The target was a GOLD domain-containing protein from Hymenobacter.

Target sequence: MKAIFTSSSRLFAAVFLGLSITSCLSDADDSSCSQEVVGSVAVVGGAKTGKVGTPVAVTYTVSIINGCGQFKELREQREANKVYLAPTVRYEGCTCPQVAADYQGTYQFVATQPGQYILNFPNVTKTITDTITIQ

Starting antibody Fv, with each chain numbered sequentially: VH: QVQLVQSGAEVKKPGASVKVSCKASGYNFTRYMLNWMRQAPGQGLEWMGWINTKSGDTTYADKFQGRVTFTLDTSISTAYMELSRLRSDDTAVYYCARQNSKLLGAYDYWGQGTLVTVSS VL: DVVMTQSPLSLPVTLGQPASISCRSSQSLLLSNGNNFLHWYLQKPGQSPQLLIYLASNRASGVPDRFSGSGSGTDFTLKISRVEAEDVGVYYCMQQLFAPLTFGQGTKLEIK

Computed backbone of the complex, before any changes:
């Protein structure tokens, strides 16, 4: 969590600046609102084993808190056998439908060496982990 | 200072239509969603739907789909709710309410309500 | 549709005593970001509803600290630590996660 959010801190800084007195920095000056955040992940699924060089599909759910939100991308950073995954959600607009929903995503995990890999996803106050054994 | 002032009480016959207005003041009208609710006499609150005051996009509860229409006149900061083919069980107080995105959609201001009575 | 069930529906309370209102949702209102999309409104006699608590536990501006909200997922509670005469009215919980947005039946608080 901290390592991924540290490497993504520039995105959080931009979103943080957009959440306060500096919120209107993008294509939307003070006349519109936008921010990009690291989404909170729940429900991590998919296969728990795989083979070297073969993708393992890992499913996840990320929260989108209103109708202005759109999933942008899943950022990946690896550190030995640990994989840090940070989904990003972009919110655009000042007048948003107040309908929350979860986005269903799929991450194609590929490893070049056999071993146990720990996939780490952020959730507000904790990290959700998924362990995949590659043979 | 934020106010939502609704039009006055209406008496209608079954089969008629009613149009209730909700005039906003004290804030930037197009920055906040508006929702419509109703409350039958002695009953609880029922959500009818919402309108995006910036885009004009609407969502109606299924129960009212095909009978209700939300519209706007942004030049006078006013929203309208029209309900057609009225029945006696449409007798209710109708409310508009402002949705505040900083409160993640809670209704921070309500209109005073408009009594619509449908009787034969 | 998500059903919101309040208990009790009628709540007579002695002035100065605590009150507690339960609200249960037929589906979890907890989003994956940790927020519970559950709000509480008070409708005083002859008035429009007013916001008391948003997101299960946050007091709206101007709401006295004798009001508190708690709970998560499907079970929520509104508490009044010491009931005052001005607290009379009907209390509604409301969910805002699933369309159609739905309210509880209301709890009528009266001074006995």
């Amino acid at each position: 969590m901290k390592a991924i959010f540290t490497s993504s801190s520039r995105l959080f800084a931009a979103v943080f600046l957009g959440l306060s007195i500096t919120s209107c920095l993008s294509d939307a000056d003070d006349s519109s609102c936008s921010q990009e955040v690291v989404g909170s992940v729940a429900v991590v699924g998919g296969a728990k084993t795989g083979k070297v060089g073969t993708p393992v599909a890992v499913t996840y759910t990320v929260s989108i808190i209103n109708g202005c939100g759109q999933f942008k991308e899943l950022r990946e950073q690896r550190e030995a056998n640990k994989v840090y995954l940070a989904p990003t959600v972009r919110y655009e607009g000042c007048t948003c439908p107040q309908v929350a929903a979860d986005y269903q995503g799929t991450y194609q995990f590929v490893a070049t060496q056999p071993g146990q890999y720990i996939l780490n996803f952020p959730n507000v106050t904790k990290t959700i982990t998924d362990t995949i054994t590659i043979q | 200072q934020v106010q939502l002032v609704q039009s006055g009480a209406e008496v209608k016959k079954p089969g008629a239509s009613v149009k209730v207005s909700c005039k906003a003041s004290g804030y930037n009208f197009t920055r906040y969603m508006l929702n419509w609710m109703r409350q039958a006499p002695g009953q609880g609150l029922e959500w009818m739907g919402w309108i995006n005051t910036k885009s004009g996009d609407t969502t109606y509860a299924d129960k009212f789909q095909g009978r209700v229409t939300f519209t706007l006149d942004t030049s006078i900061s006013t929203a309208y709710m029209e309900l057609s083919r009225l029945r006696s069980d449409d007798t209710a107080v109708y409310y508009c309410a402002r949705q505040n995105s900083k409160l993640l959609g809670a209704y921070d201001y309500w209109g005073q309500g408009t009594l619509v009575t449908v009787s034969s | 549709d998500v059903v919101m069930t309040q208990s009790p529906l009628s709540l007579p309370v002695t002035l100065g005593q605590p009150a507690s209102i339960s609200c249960r949702s037929s589906q979890s209102l907890l989003l994956s970001n940790g927020n519970n999309f559950l709000h509480w409104y008070l409708q005083k006699p002859g008035q429009s509803p007013q916001l008391l608590i948003y997101l299960a536990s946050n007091r709206a501006s101007g709401v006295p600290d004798r009001f508190s909200g708690s709970g998560s997922g499907t079970d929520f509670t509104l508490k009044i630590s010491r009931v005052e005469a001005e607290d009379v009215g009907v209390y509604y919980c409301m969910q805002q996660l699933f369309a159609p947005l739905t309210f509880g039946q209301g709890t009528k608080l009266e001074i006995k």

All structures and binding changes described here were predicted by a computational model, not observed in experiments.

Trial 1 made the swap VH N52→D in CDR-H2. Versus the starting design, which served as the first parent, this variant was predicted to be the weaker binder. The swap replaced a neutral amide with a negatively charged group of similar size that cannot donate a hydrogen bond. Neither design could be placed reliably on the target, so no particular contact explained the result.

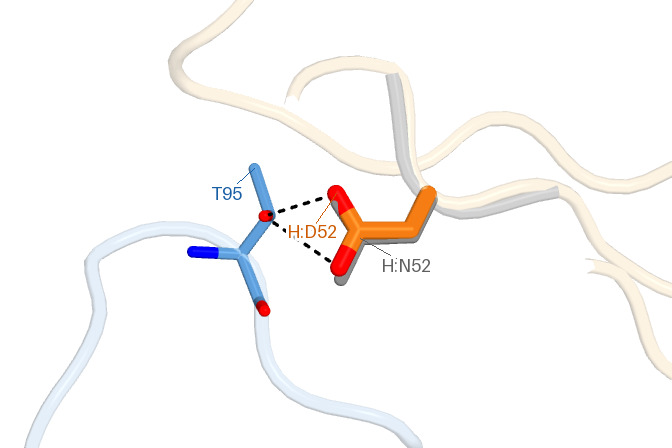
VH N52→D near target T95, with the old binder laid onto the new pose, the old side chain in gray, the new one in orange and the target in blue. In every panel, a dashed line is a polar contact in that particular model; some don't hold up in repeat predictions, and the text doesn't count them.

Trial 2 tested VH R31→H in CDR-H1: a worse binder, by prediction. Histidine is shorter than arginine and mostly uncharged at neutral pH, so reach or charge may have mattered. The binding geometry was uncertain both before and after the swap, which left that idea unconfirmed.

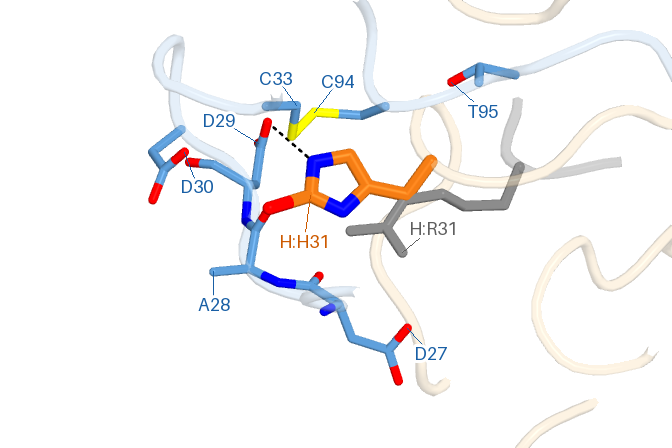
VH R31→H with target D27, A28, D29, D30, C33, C94 and T95.

Trial 3 introduced VL G34→L in CDR-L1. In this variant, the modelled interaction with the target was weakened. Glycine allows backbone turns that are unfavorable for leucine, so the swap may have strained the loop, but there was no dependable pose from which to judge.

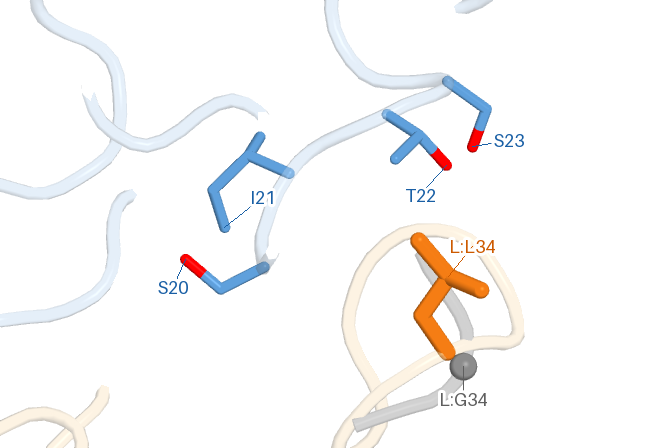
VL G34→L with target S20, I21, T22 and S23, the old binder superimposed on the new pose.

Trial 4 made VL S32→R, also in CDR-L1. Compared with the parent, the arginine variant was expected to bind more weakly. A small hydroxyl side chain gave way to a long, positively charged one. The placement again remained unresolved, and the starting design stayed the parent.

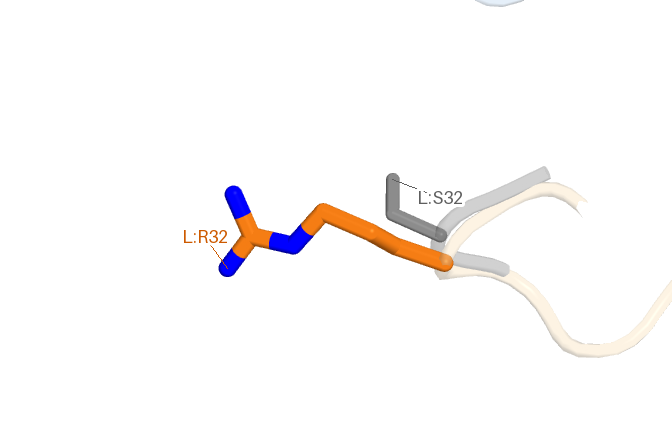
VL S32→R, with the old binder laid onto the new pose and no target residue near enough to draw.

Trial 5 brought VL F98→Q into CDR-L3: a better binder in the calculations. The complex now had a credible pose, in which the new glutamine only grazed target V99. So slight a contact did not explain the gain. Possibly a flexible polar side chain was easier to accommodate at the edge of the interface than a phenyl ring. This variant became the parent.

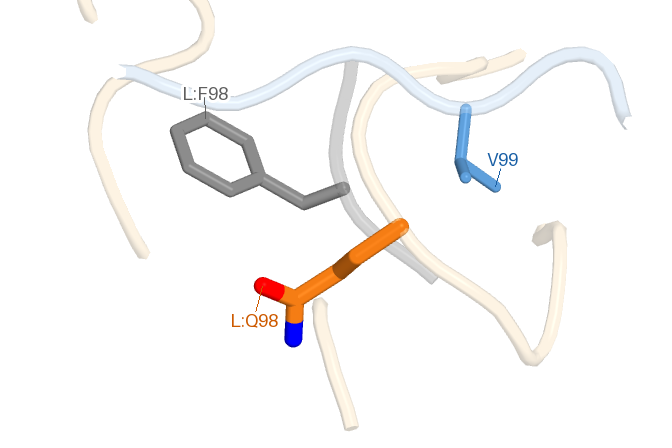
VL F98→Q beside target V99.

Trial 6 changed the same loop with VL Q96→H. The predicted interaction was weakened. The glutamine had rested against target Q98 and hydrogen-bonded to its backbone, whereas histidine kept only the packing. In CDR-L1, VL L31 lost its contact with target D102, and the backbone of VL S32 lost its hydrogen bond to that residue. VH Q99 gained a bond to the backbone of target C96, apparently too little to compensate. The rigid ring may have shifted how VL sat on the target, and the swap was dropped.

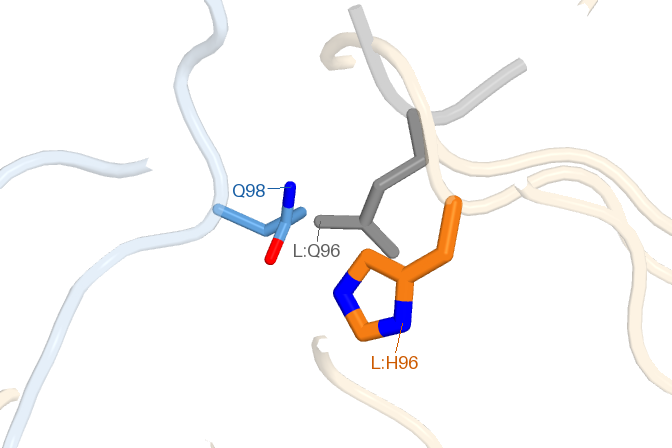
VL Q96→H beside target Q98.

Trial 7 made VH S101→N in CDR-H3. Versus the parent, this variant was computed to be the stronger binder. Serine had merely brushed target Q98, while asparagine hydrogen-bonded to the backbone of target C94 and lay against target C96. Its longer amide side chain plausibly reached loop backbone that serine could not.

Other contacts shifted too. VH N52 exchanged packing for a hydrogen bond at target T95, and VH Q99 exchanged packing on target Q98 for a bond to the backbone of target C96. VL L31 picked up target I65, while the VH T30 backbone lost its bond to target T95. The swap was carried forward alongside VL F98→Q.

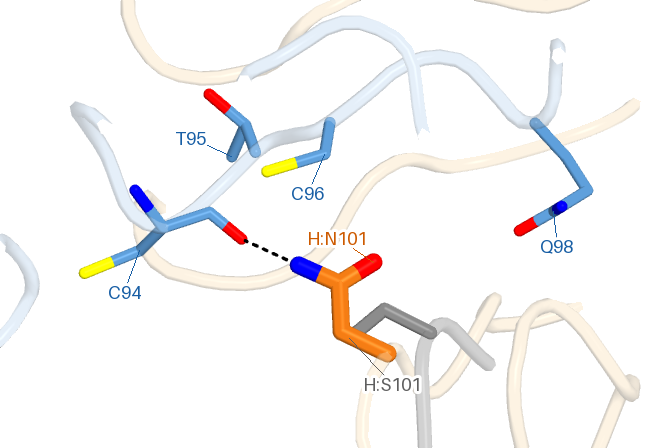
VH S101→N with target C94, T95, C96 and Q98.

Trial 8 tested VH R31→L in CDR-H1: essentially no change in predicted binding. Arginine had hydrogen-bonded to the backbone of target D29 and touched target D29 and C94. Leucine gave up the bond but lay against target D27, D29, D30 and C94. Broader packing may have offset the loss. A positive charge thus seemed dispensable despite the acidic neighbors, so charge alone was unlikely to explain the histidine result in the starting design. The parent kept its arginine.

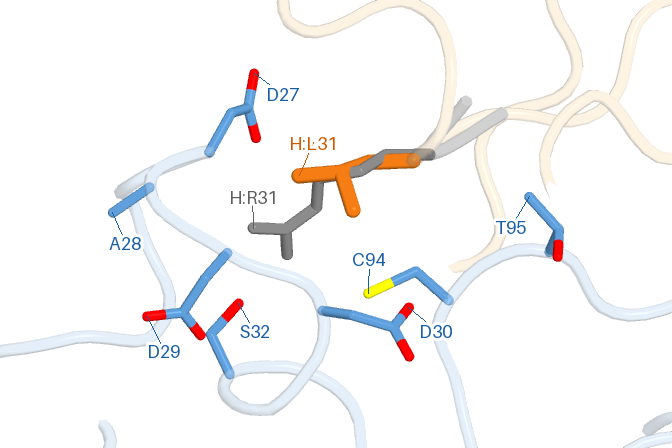
VH R31→L with target D27, A28, D29, D30, S32, C94 and T95.

Trial 9 introduced VL F37→W in CDR-L1. In this variant, the computed interaction was weakened. Phenylalanine had contacted target Q98 and A100, and tryptophan added target I65. However, VL L31 lost its own contact with target I65, and VL Q96 traded the hydrogen bond from its backbone to target Q98 for simple packing. The larger ring seemed to gain contact at its neighbors' expense, and it was not retained.

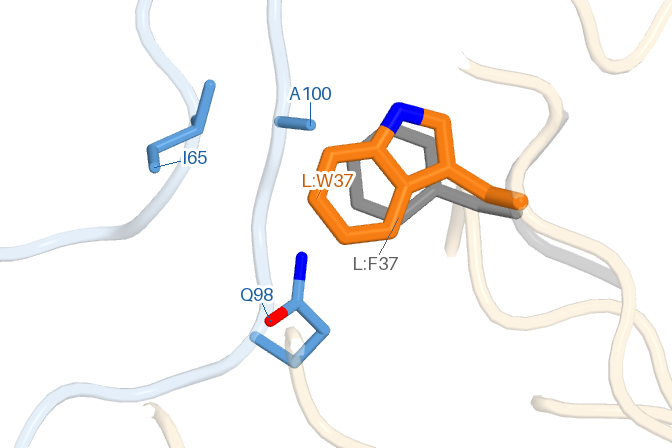
VL F37→W with target I65, Q98 and A100.

Trial 10 made VL Q96→V in CDR-L3. Against the parent, the valine variant was predicted to bind more strongly. In this parent, VL Q96 had bonded to target Q98 only through its own backbone. Valine preserved that bond and added packing against the same residue. Nearby, VL F37 moved from target Q98 to target I65, which VL L31 no longer touched. A compact branched side chain may have fitted this spot better than glutamine or histidine, although histidine had been tested in an earlier parent. The valine variant became the new parent.

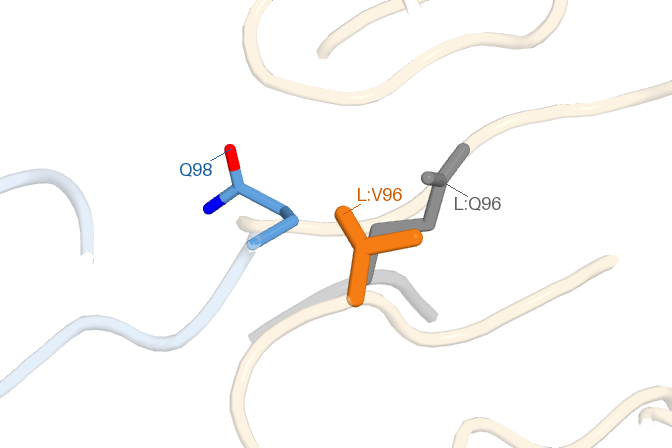
VL Q96→V beside target Q98.

Trial 11 tested VH Q99→V in CDR-H3: a worse binder, as modelled. Glutamine had hydrogen-bonded to the backbone of target C96, whereas valine made no lasting contact with the target. VL L31 regained target I65, but the VL S32 backbone lost its bond to target D102. The same chemical swap had helped in trial 10, where the hydrogen bond came from the binder's backbone and survived. Here the bond needed the side-chain amide, which probably accounted for the difference. The parent was unchanged.

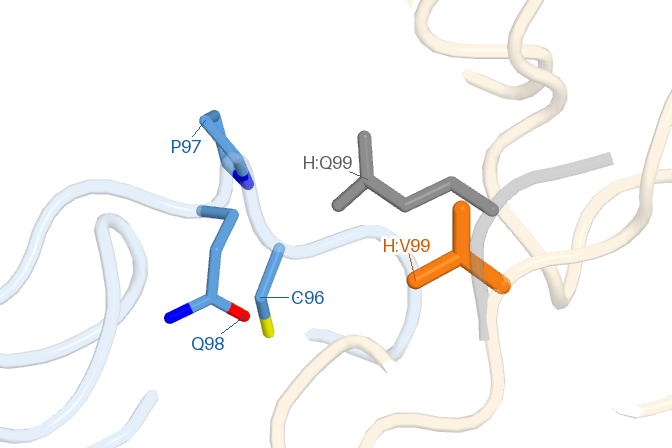
VH Q99→V with target C96, P97 and Q98.

Trial 12 introduced VH W50→L in CDR-H2. In this variant, the predicted interaction was greatly weakened. Tryptophan had lain against target P97 and Q98, and with leucine the binder could no longer be positioned reliably. A broad aromatic face is a good partner for a proline ring, and the smaller leucine presumably could not supply that surface, though it too is hydrophobic. Tryptophan stayed.

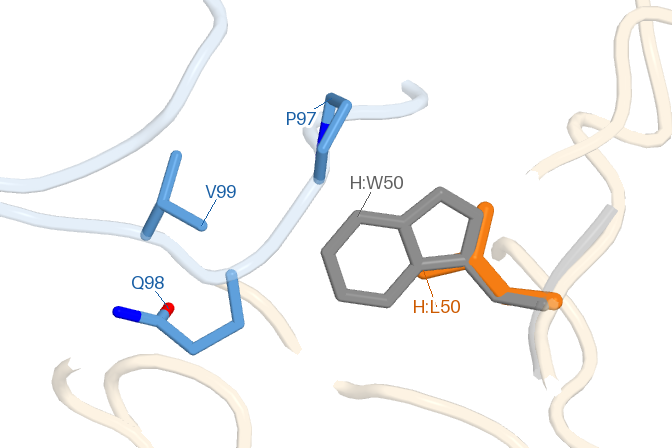
VH W50→L with target P97, Q98 and V99, the variant laid onto the parent's pose.

Trial 13 made VL F37→R in CDR-L1. Versus the parent, this variant was expected to be a far weaker binder. Phenylalanine had packed against target I65 and A100, both nonpolar, while arginine instead hydrogen-bonded to the backbone of target I65. Elsewhere, VH Q99 and VH N101 lost their bonds to the backbones of target C96 and C94, respectively, and VL V96 lost its bond to target Q98.

VH N101 formed new bonds to target N66 and Q98, and VH Q99 settled against target Q98, but these evidently did not make up the loss. Together with the tryptophan result, this suggested that VL position 37 needed a nonpolar side chain of about phenylalanine's size. The swap was discarded.

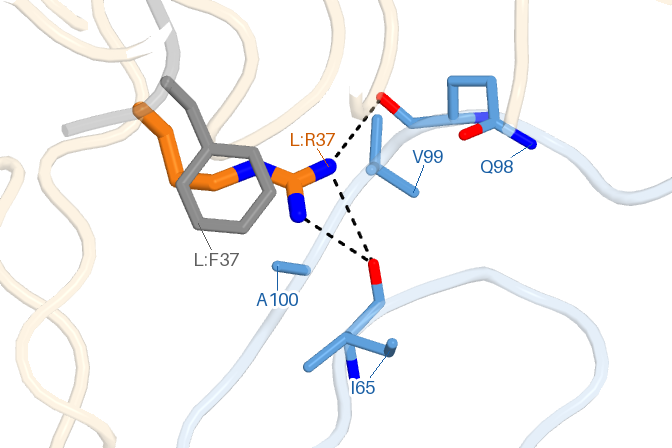
VL F37→R with target I65, Q98, V99 and A100.

Trial 14 tested VL L31→Y in CDR-L1: a much worse binder, by prediction. Leucine had nestled against target S63, A100, A101 and D102, bridging two stretches of the target chain. The tyrosine variant had no trustworthy pose. Its longer, rigid ring may have been too bulky for that site, and the parent was kept.

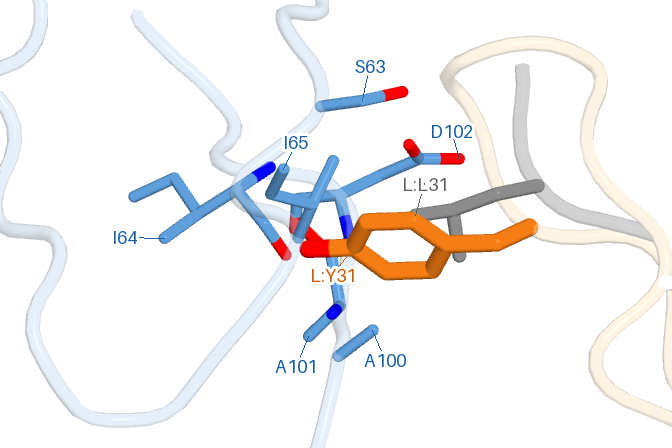
VL L31→Y with target S63, I64, I65, A100, A101 and D102, the variant laid onto the parent's pose.

The best design overall was the variant from trial 10, carrying VH S101→N, VL Q96→V and VL F98→Q. It was predicted to bind far better than the start, and its interface was modelled with moderate confidence.

Final design: VH: QVQLVQSGAEVKKPGASVKVSCKASGYNFTRYMLNWMRQAPGQGLEWMGWINTKSGDTTYADKFQGRVTFTLDTSISTAYMELSRLRSDDTAVYYCARQNNKLLGAYDYWGQGTLVTVSS VL: DVVMTQSPLSLPVTLGQPASISCRSSQSLLLSNGNNFLHWYLQKPGQSPQLLIYLASNRASGVPDRFSGSGSGTDFTLKISRVEAEDVGVYYCMQVLQAPLTFGQGTKLEIK

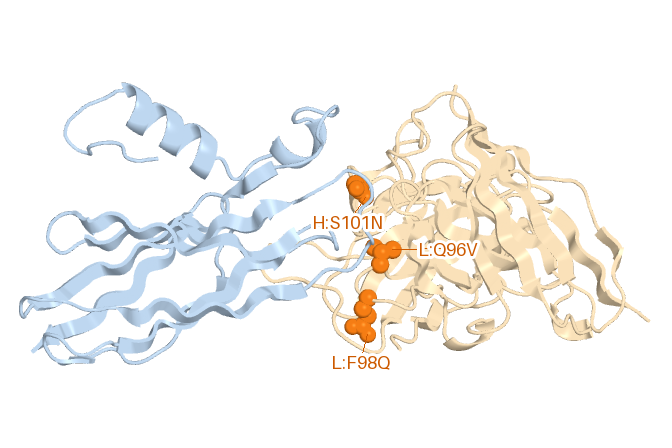
The whole final complex, with the target in pale blue, the binder in pale orange and the side chains that differ from the start as orange spheres.

The predictions favored a binder that held the target's C94 to Q98 loop segment with both amides and packing. VH N52, Q99 and N101 hydrogen-bonded to the backbones of target T95, C96 and C94, respectively. VH W50 supplied a broad aromatic face for target P97 and Q98, with the untested VH M33 packing along the same loop. Target Q98 also bonded to the backbones of VH G105 and VL V96, and a compact nonpolar side chain was preferred at the latter position.

On the neighboring surface, around target S63, I65 and A100 to D102, the predictions favored closely sized hydrophobic residues: leucine at VL 31 and phenylalanine at VL 37. They also preferred a small hydrogen-bonding serine at VL 32, glycine over leucine at VL 34, and glutamine over phenylalanine at VL 98. VH 31 accepted arginine or leucine, though histidine fared worse. The changes to avoid, by these predictions, were bulkier rings at VL 31, 37 or 96, arginine at VL 32 or 37, aspartate at VH 52, shrinking VH W50, and removing an amide that reached the target's backbone.